# A nanobody against a DUF2344 domain protein

An arginine on one of the target's helices is the landmark of this site, offering both a positive charge and a long, greasy stem. The target is a DUF2344 domain-containing protein from an Omnitrophica bacterium, and the binder is a 126-residue nanobody. Every structure and outcome here is computed, and none has been measured.

Target sequence: MQKLIVRYSKTGLMIYISQLDLLRVFQRALRRAQLPFVLTKGFNPHPKISFKRALKLGVESYDEEATFYLETPMEPELFRQKIQAQLPEGIKILSVKSEFL

Starting nanobody: QVQLVESGGGPVEAGGSLRLSCAASGRTDDTFAMAWFRQAPGKEREFLSVLLWSSGATSIADSVKGRFTMSRDPAKITVYLQMNGLKPEDTAVYYCAAILFEDLGNLYDPADYSDWGQGTQVTVSS

Here is the predicted structure of the unmutated complex.
Amino acid sequence: MQKLIVRYSKTGLMIYISQLDLLRVFQRALRRAQLPFVLTKGFNPHPKISFKRALKLGVESYDEEATFYLETPMEPELFRQKIQAQLPEGIKILSVKSEFL
Amino acid sequence: QVQLVESGGGPVEAGGSLRLSCAASGRTDDTFAMAWFRQAPGKEREFLSVLLWSSGATSIADSVKGRFTMSRDPAKITVYLQMNGLKPEDTAVYYCAAILFEDLGNLYDPADYSDWGQGTQVTVSS
Repeated sequence: MQKLIVRYSKTGLMIYISQLDLLRVFQRALRRAQLPFVLTKGFNPHPKISFKRALKLGVESYDEEATFYLETPMEPELFRQKIQAQLPEGIKILSVKSEFL
Repeated sequence: QVQLVESGGGPVEAGGSLRLSCAASGRTDDTFAMAWFRQAPGKEREFLSVLLWSSGATSIADSVKGRFTMSRDPAKITVYLQMNGLKPEDTAVYYCAAILFEDLGNLYDPADYSDWGQGTQVTVSS
């Protein structure tokens, strides 16, 4: 299992995205990029993603952080490239760091 | 798939107002955003406005900012385009479109929208 600490920016129309929709955007991106994501437990499993803090709505942000979890280790730059290709304009991955590999 | 039905178009005199409606049905639970576009004769479809469904936040094209306003009624799964100060150059077919999370792309590009209404004609006379 690999933890990836991902920093990203949120600009343009995406400054108004809800917390739930942002989660769904990232989960969709993981599925579309065919990344080996870890699933949550429970009746409705989803790709596991943790956010460092609550969204700051209505302003551009360049210091957002989320943690992604992969079943199989992946090179951080490859992860960045693959997930970025599936994200809408206004969400840009700035850096990816592996915490356990 | 989302089914979209526009209404509220028609003839109007310059300086007048119209309110367009777009009712959505079908697979509406996966809707990320809804948008308005227009197409004048011989022109490409032009982005007018987009609304993020869950928050209700909107973005309006600069060319119509201050005159057009987009809104929603979540109880009816309906979006509106309020058009004020209409000009003859606003004459076009107005289209409602939706984008689902599964098909999410560039919200300003008509090529990235998969679900469209049939359009409603707006004709502004001088």

Residues are numbered sequentially along each chain, not by an antibody scheme. Edits are always to the binder, and each mutant is built from and compared with the incumbent, the best design so far.

## CDR1 and CDR3 along the target's helices

What does L104Y do in CDR3? It is predicted to destabilize the complex greatly. The leucine lies against the target's V25, R28 and P88, and its backbone hydrogen-bonds to R28, the landmark arginine. With tyrosine, no reliable binding position emerges, perhaps because the rigid ring is too large for this spot.

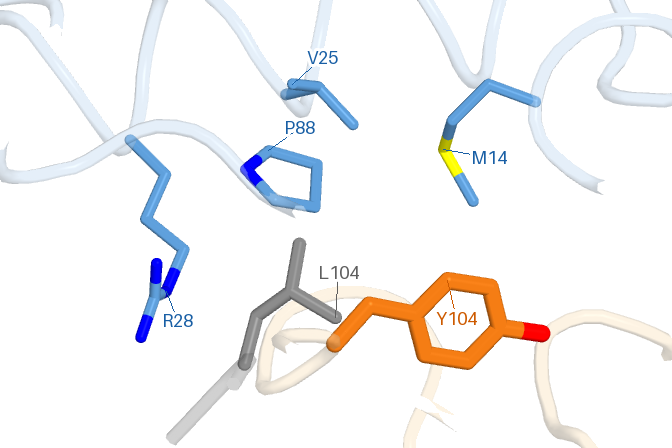
L104Y beside the target's M14, V25, R28 and P88, with the old side chain gray, the new one orange and target residues blue. Dashes in these pictures mark polar contacts in a single prediction; a bond that most other predictions lack is treated as absent in the text.

How does F32L+E102Y fare? It is far inferior by the score. In CDR1, F32 covers a hydrophobic patch formed by the target's M14, I17 and V25, while E102 in CDR3 only grazes the target's R28 and R32. The mutant shrinks the former and uncharges the latter, and its placement is too uncertain to tell which matters.

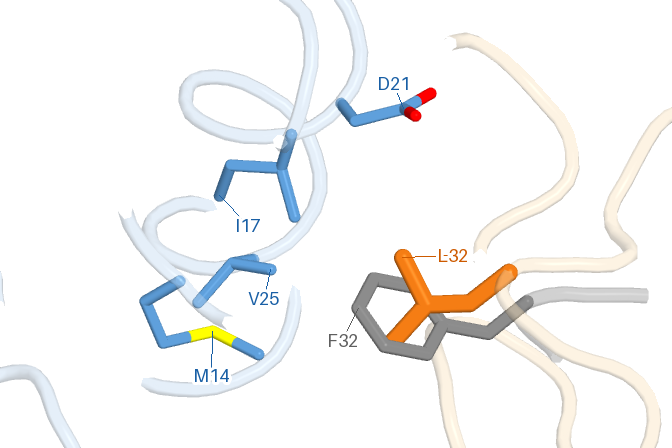
F32L near the target's M14, I17, D21 and V25.

And F32L alone? It is expected to hurt, though less than the pair, which suggests that E102Y added to the damage. Again the model cannot place the binder with confidence. Leucine is hydrophobic, but probably lacks the breadth to span the patch as the ring does.

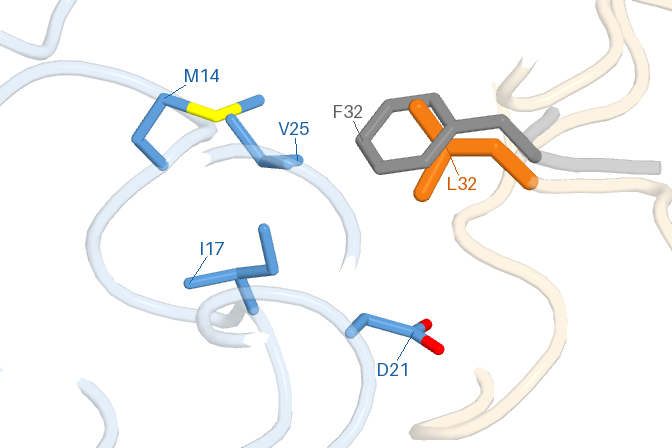
The single edit F32L with the target's M14, I17, D21 and V25.

What comes of F101K+L104M? This CDR3 pair is predicted to destabilize the complex. F101 rests on the target's D21, R24 and V25, with a backbone hydrogen bond to R28. Lysine brings a positive charge toward those arginines, and methionine replaces a branched side chain with a flexible one. No dependable structure results, and neither edit can be singled out.

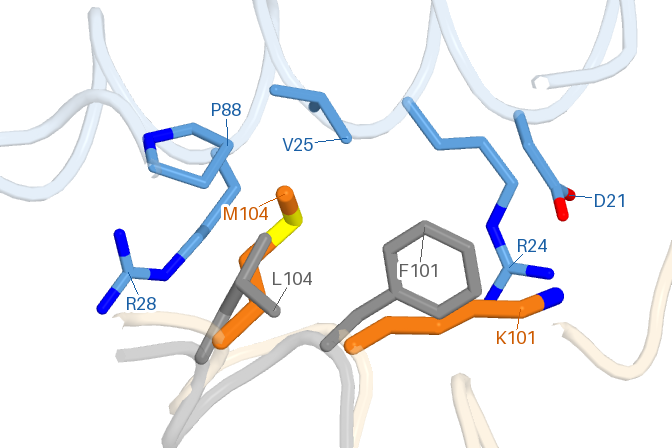
F101K+L104M laid onto the earlier design's pose, with the target's D21, R24, V25, R28 and P88.

## The rim and the hydrophobic patch

Does L107I make a difference? By the score, it is about level with the incumbent, which stays. Both side chains at this CDR3 position merely brush the target's L13 and M14, so their shape probably matters little. In CDR2, S55 gains contact with the target's Y16, while S54 loses its hydrogen bond to S18.

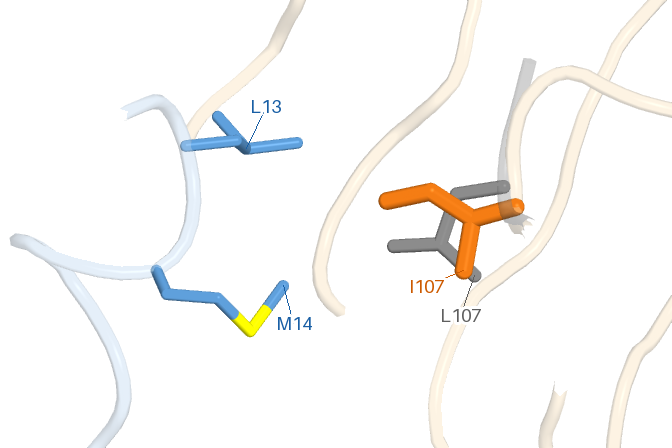
L107I next to the target's L13 and M14.

What about T31I in CDR1? It is expected to help, and the mutant becomes the incumbent. Neither threonine nor isoleucine touches the target consistently, although the binder's S59 now meets the target's L13. Any benefit is probably indirect, perhaps through the shape of the loop that carries F32.

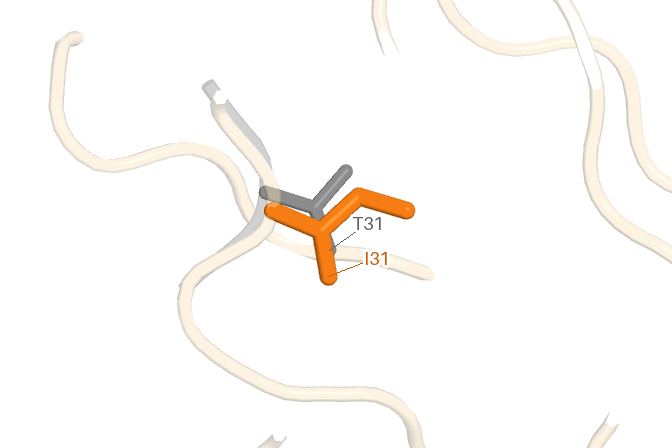
T31I, with no target residue close enough to be drawn.

What happens with F32G? It is expected to hurt badly. Glycine removes the ring that covers the target's M14, I17 and V25, and the binder no longer settles in a trustworthy position. Its larger penalty compared with leucine fits a need for hydrophobic bulk, though a floppier loop could also contribute.

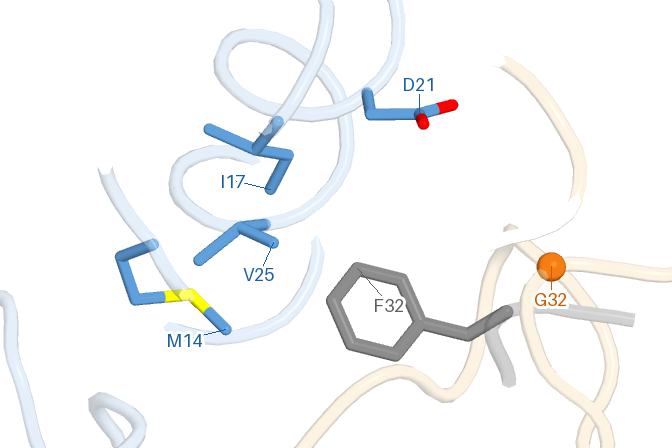
F32G beside the target's M14, I17, D21 and V25.

How does T58A+D109S compare? It is superior by the score, and both edits are carried forward. Position 58 in CDR2 only skims the target's L13 before and after, and position 109 in CDR3 makes no lasting contact. The contacts do not explain the gain, and neither edit can claim it alone.

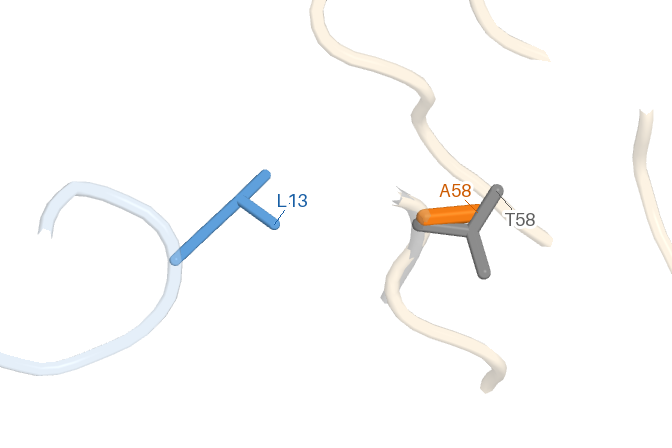
T58A near the target's L13.

What is the effect of L100T? It is predicted to stabilize the complex, so it joins the incumbent. Neither residue at this CDR3 position holds a contact with the target. A smaller, more polar neighbor may help position F101, but that is conjecture.

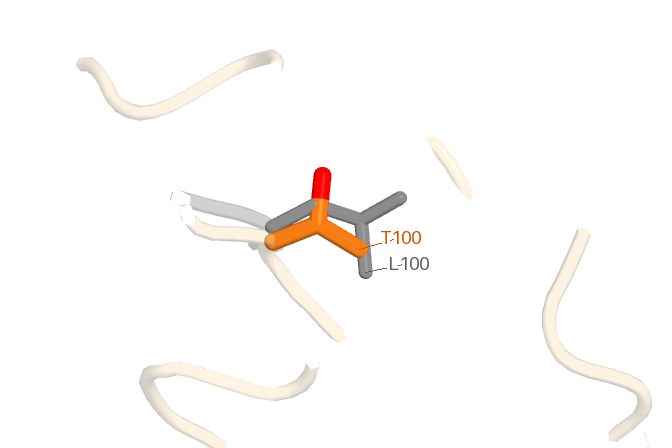
L100T, with no target residue near enough to show.

## Around the target's arginines and Y16

Does the same swap play out alike at L104T? This mutant is inferior by the score. The incumbent's leucine sits against the target's V25 and P88. Threonine still forms a hydrogen bond with R28 but gives up both nonpolar contacts, suggesting that a small polar group suits this surface poorly.

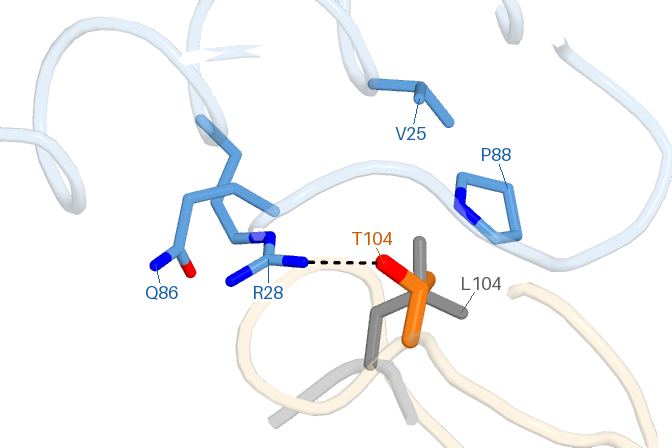
L104T among the target's V25, R28, Q86 and P88.

What does A57V bring to CDR2? It is expected to hurt. Alanine and valine both lie against the target's Y16, so the contacts offer no clear cause. The branched valine may crowd a space that a methyl group already fills.

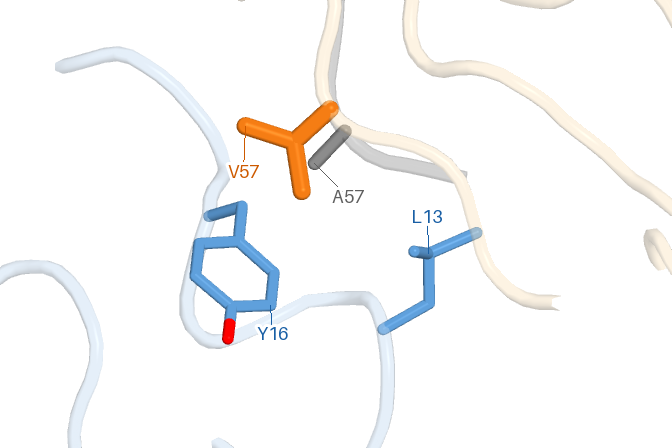
A57V with the target's L13 and Y16.

How does the charge reversal D29R turn out? Predicted binding is essentially unchanged, and the aspartate stays. This CDR1 position hydrogen-bonds to the target's R24 through its backbone, which arginine does equally well. That probably explains why its charge counts for so little.

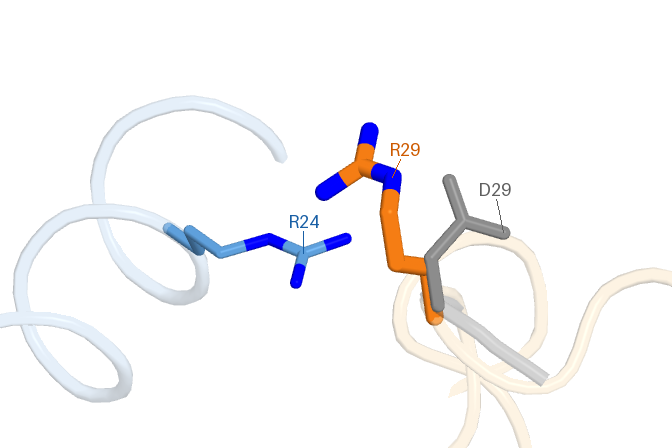
D29R beside the target's R24.

Where does L104E lead? It is predicted to destabilize the complex severely. Glutamate forms salt bridges with the target's R28 and R32, the binder's D103 gains a backbone hydrogen bond to R28, and F32 reaches the target's D21. However, the packing against V25 and P88 disappears. Exposed ion pairs apparently cannot repay the loss of that hydrophobic contact.

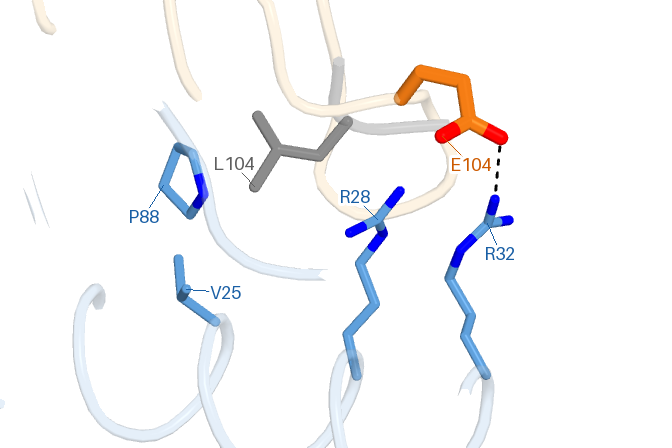
L104E with the target's V25, R28, R32 and P88.

What follows from F32V+F101Q? By the score, it is far inferior. The two phenylalanines cover adjoining surfaces that meet at the target's V25. With one shrunk and the other made polar, the model finds no convincing arrangement, and their shares of the loss cannot be separated.

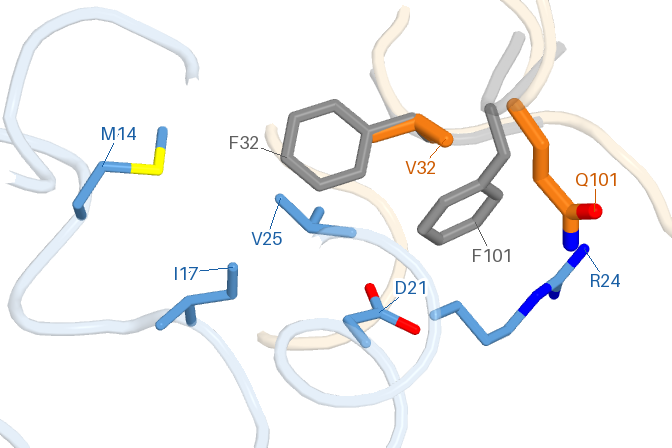
F32V+F101Q laid onto the earlier design's pose, with the target's M14, I17, D21, R24 and V25.

And F101R by itself? It is expected to hurt a great deal. Arginine keeps the backbone bond to the target's R28 and still leans on R24, but loses contact with D21 and V25 and puts its positive charge close to that of R24. The binder's D29 loses its backbone bond to R24 and D30 its salt bridge there, while F32 picks up contact with D21. Repulsion and lost packing are both likely causes.

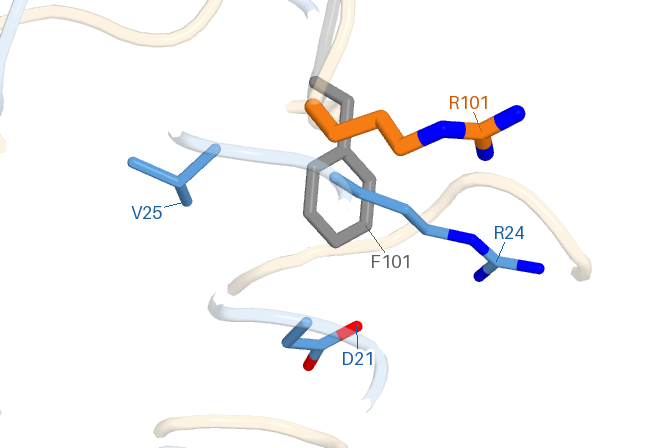
F101R near the target's D21, R24 and V25.

How does S54T+L104V perform? It is predicted to leave the complex about as stable, and is not adopted. T54 preserves the serine's hydrogen bond to the target's D21. V104 keeps P88 and the backbone bond to R28 but no longer reaches V25, and the binder's D29 loses its bond to R24. Valine resembles threonine in size, so the contrast with L104T hints that being nonpolar matters here, although S54T could be masking a cost.

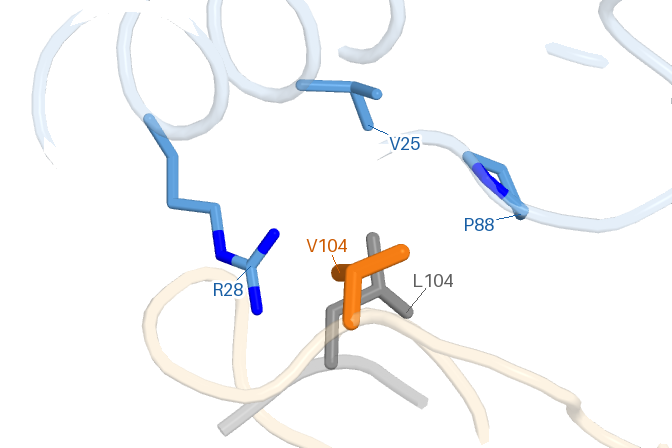
L104V with the target's V25, R28 and P88.

What does E102D+S114D do? This CDR3 pair is inferior by the score. The incumbent's E102 has a backbone hydrogen bond to the target's R28, whereas D102 forms a salt bridge with R28 and bonds to R32 through its backbone. Position 114 stays clear of the target. The contacts do not account for the decline, which could come from either edit.

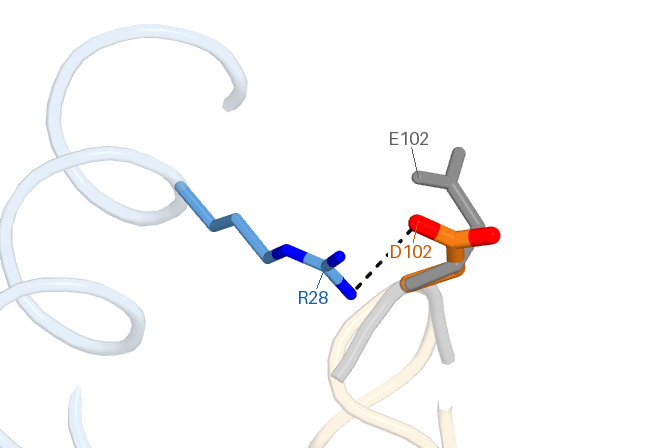
E102D beside the target's R28.

## What this target wants from a binder

The best design carries T31I+T58A+L100T+D109S. It is far superior to the start by the score, and its predicted interface is moderately confident.

Final nanobody: QVQLVESGGGPVEAGGSLRLSCAASGRTDDIFAMAWFRQAPGKEREFLSVLLWSSGAASIADSVKGRFTMSRDPAKITVYLQMNGLKPEDTAVYYCAAITFEDLGNLYSPADYSDWGQGTQVTVSS

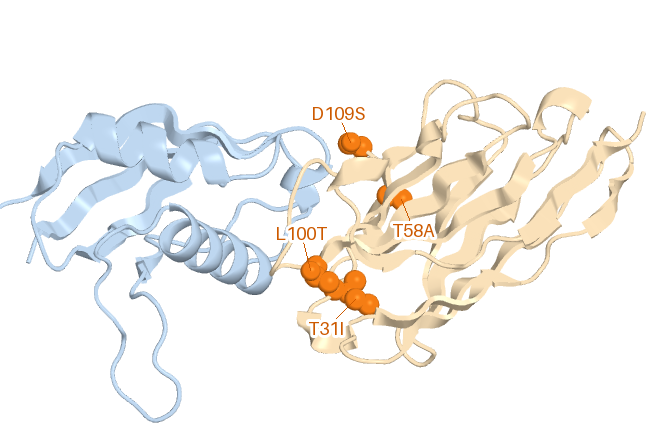
The whole final complex, with the target pale blue, the binder pale orange and the side chains that differ from the start as orange spheres.

The predictions favor a hydrophobic core on the binder: phenylalanine at 32 over the target's M14, I17 and V25, phenylalanine at 101 against D21, R24 and V25, and a medium aliphatic side chain such as leucine at 104 by V25 and P88. Around it, the binder's D30 pairs with R24, while the backbone at 29 bonds to R24 and at 101, 102 and 104 to R28.

In CDR2, the models favor a small alanine at 57 against the target's Y16, with a hydroxyl at 54 bonding to D21. The binder's S55 bonds to the backbone of Y16, and L52 and S59 cover L13, though these three were never varied.

The predictions argue against shrinking F32, placing a positive charge at 101, or putting a bulky aromatic, polar or acidic residue at 104. New salt bridges to the target's arginines do not guarantee a better design. All the retained edits lie at positions with little or no target contact, so the predictions favor keeping the core intact and tuning the loops around it.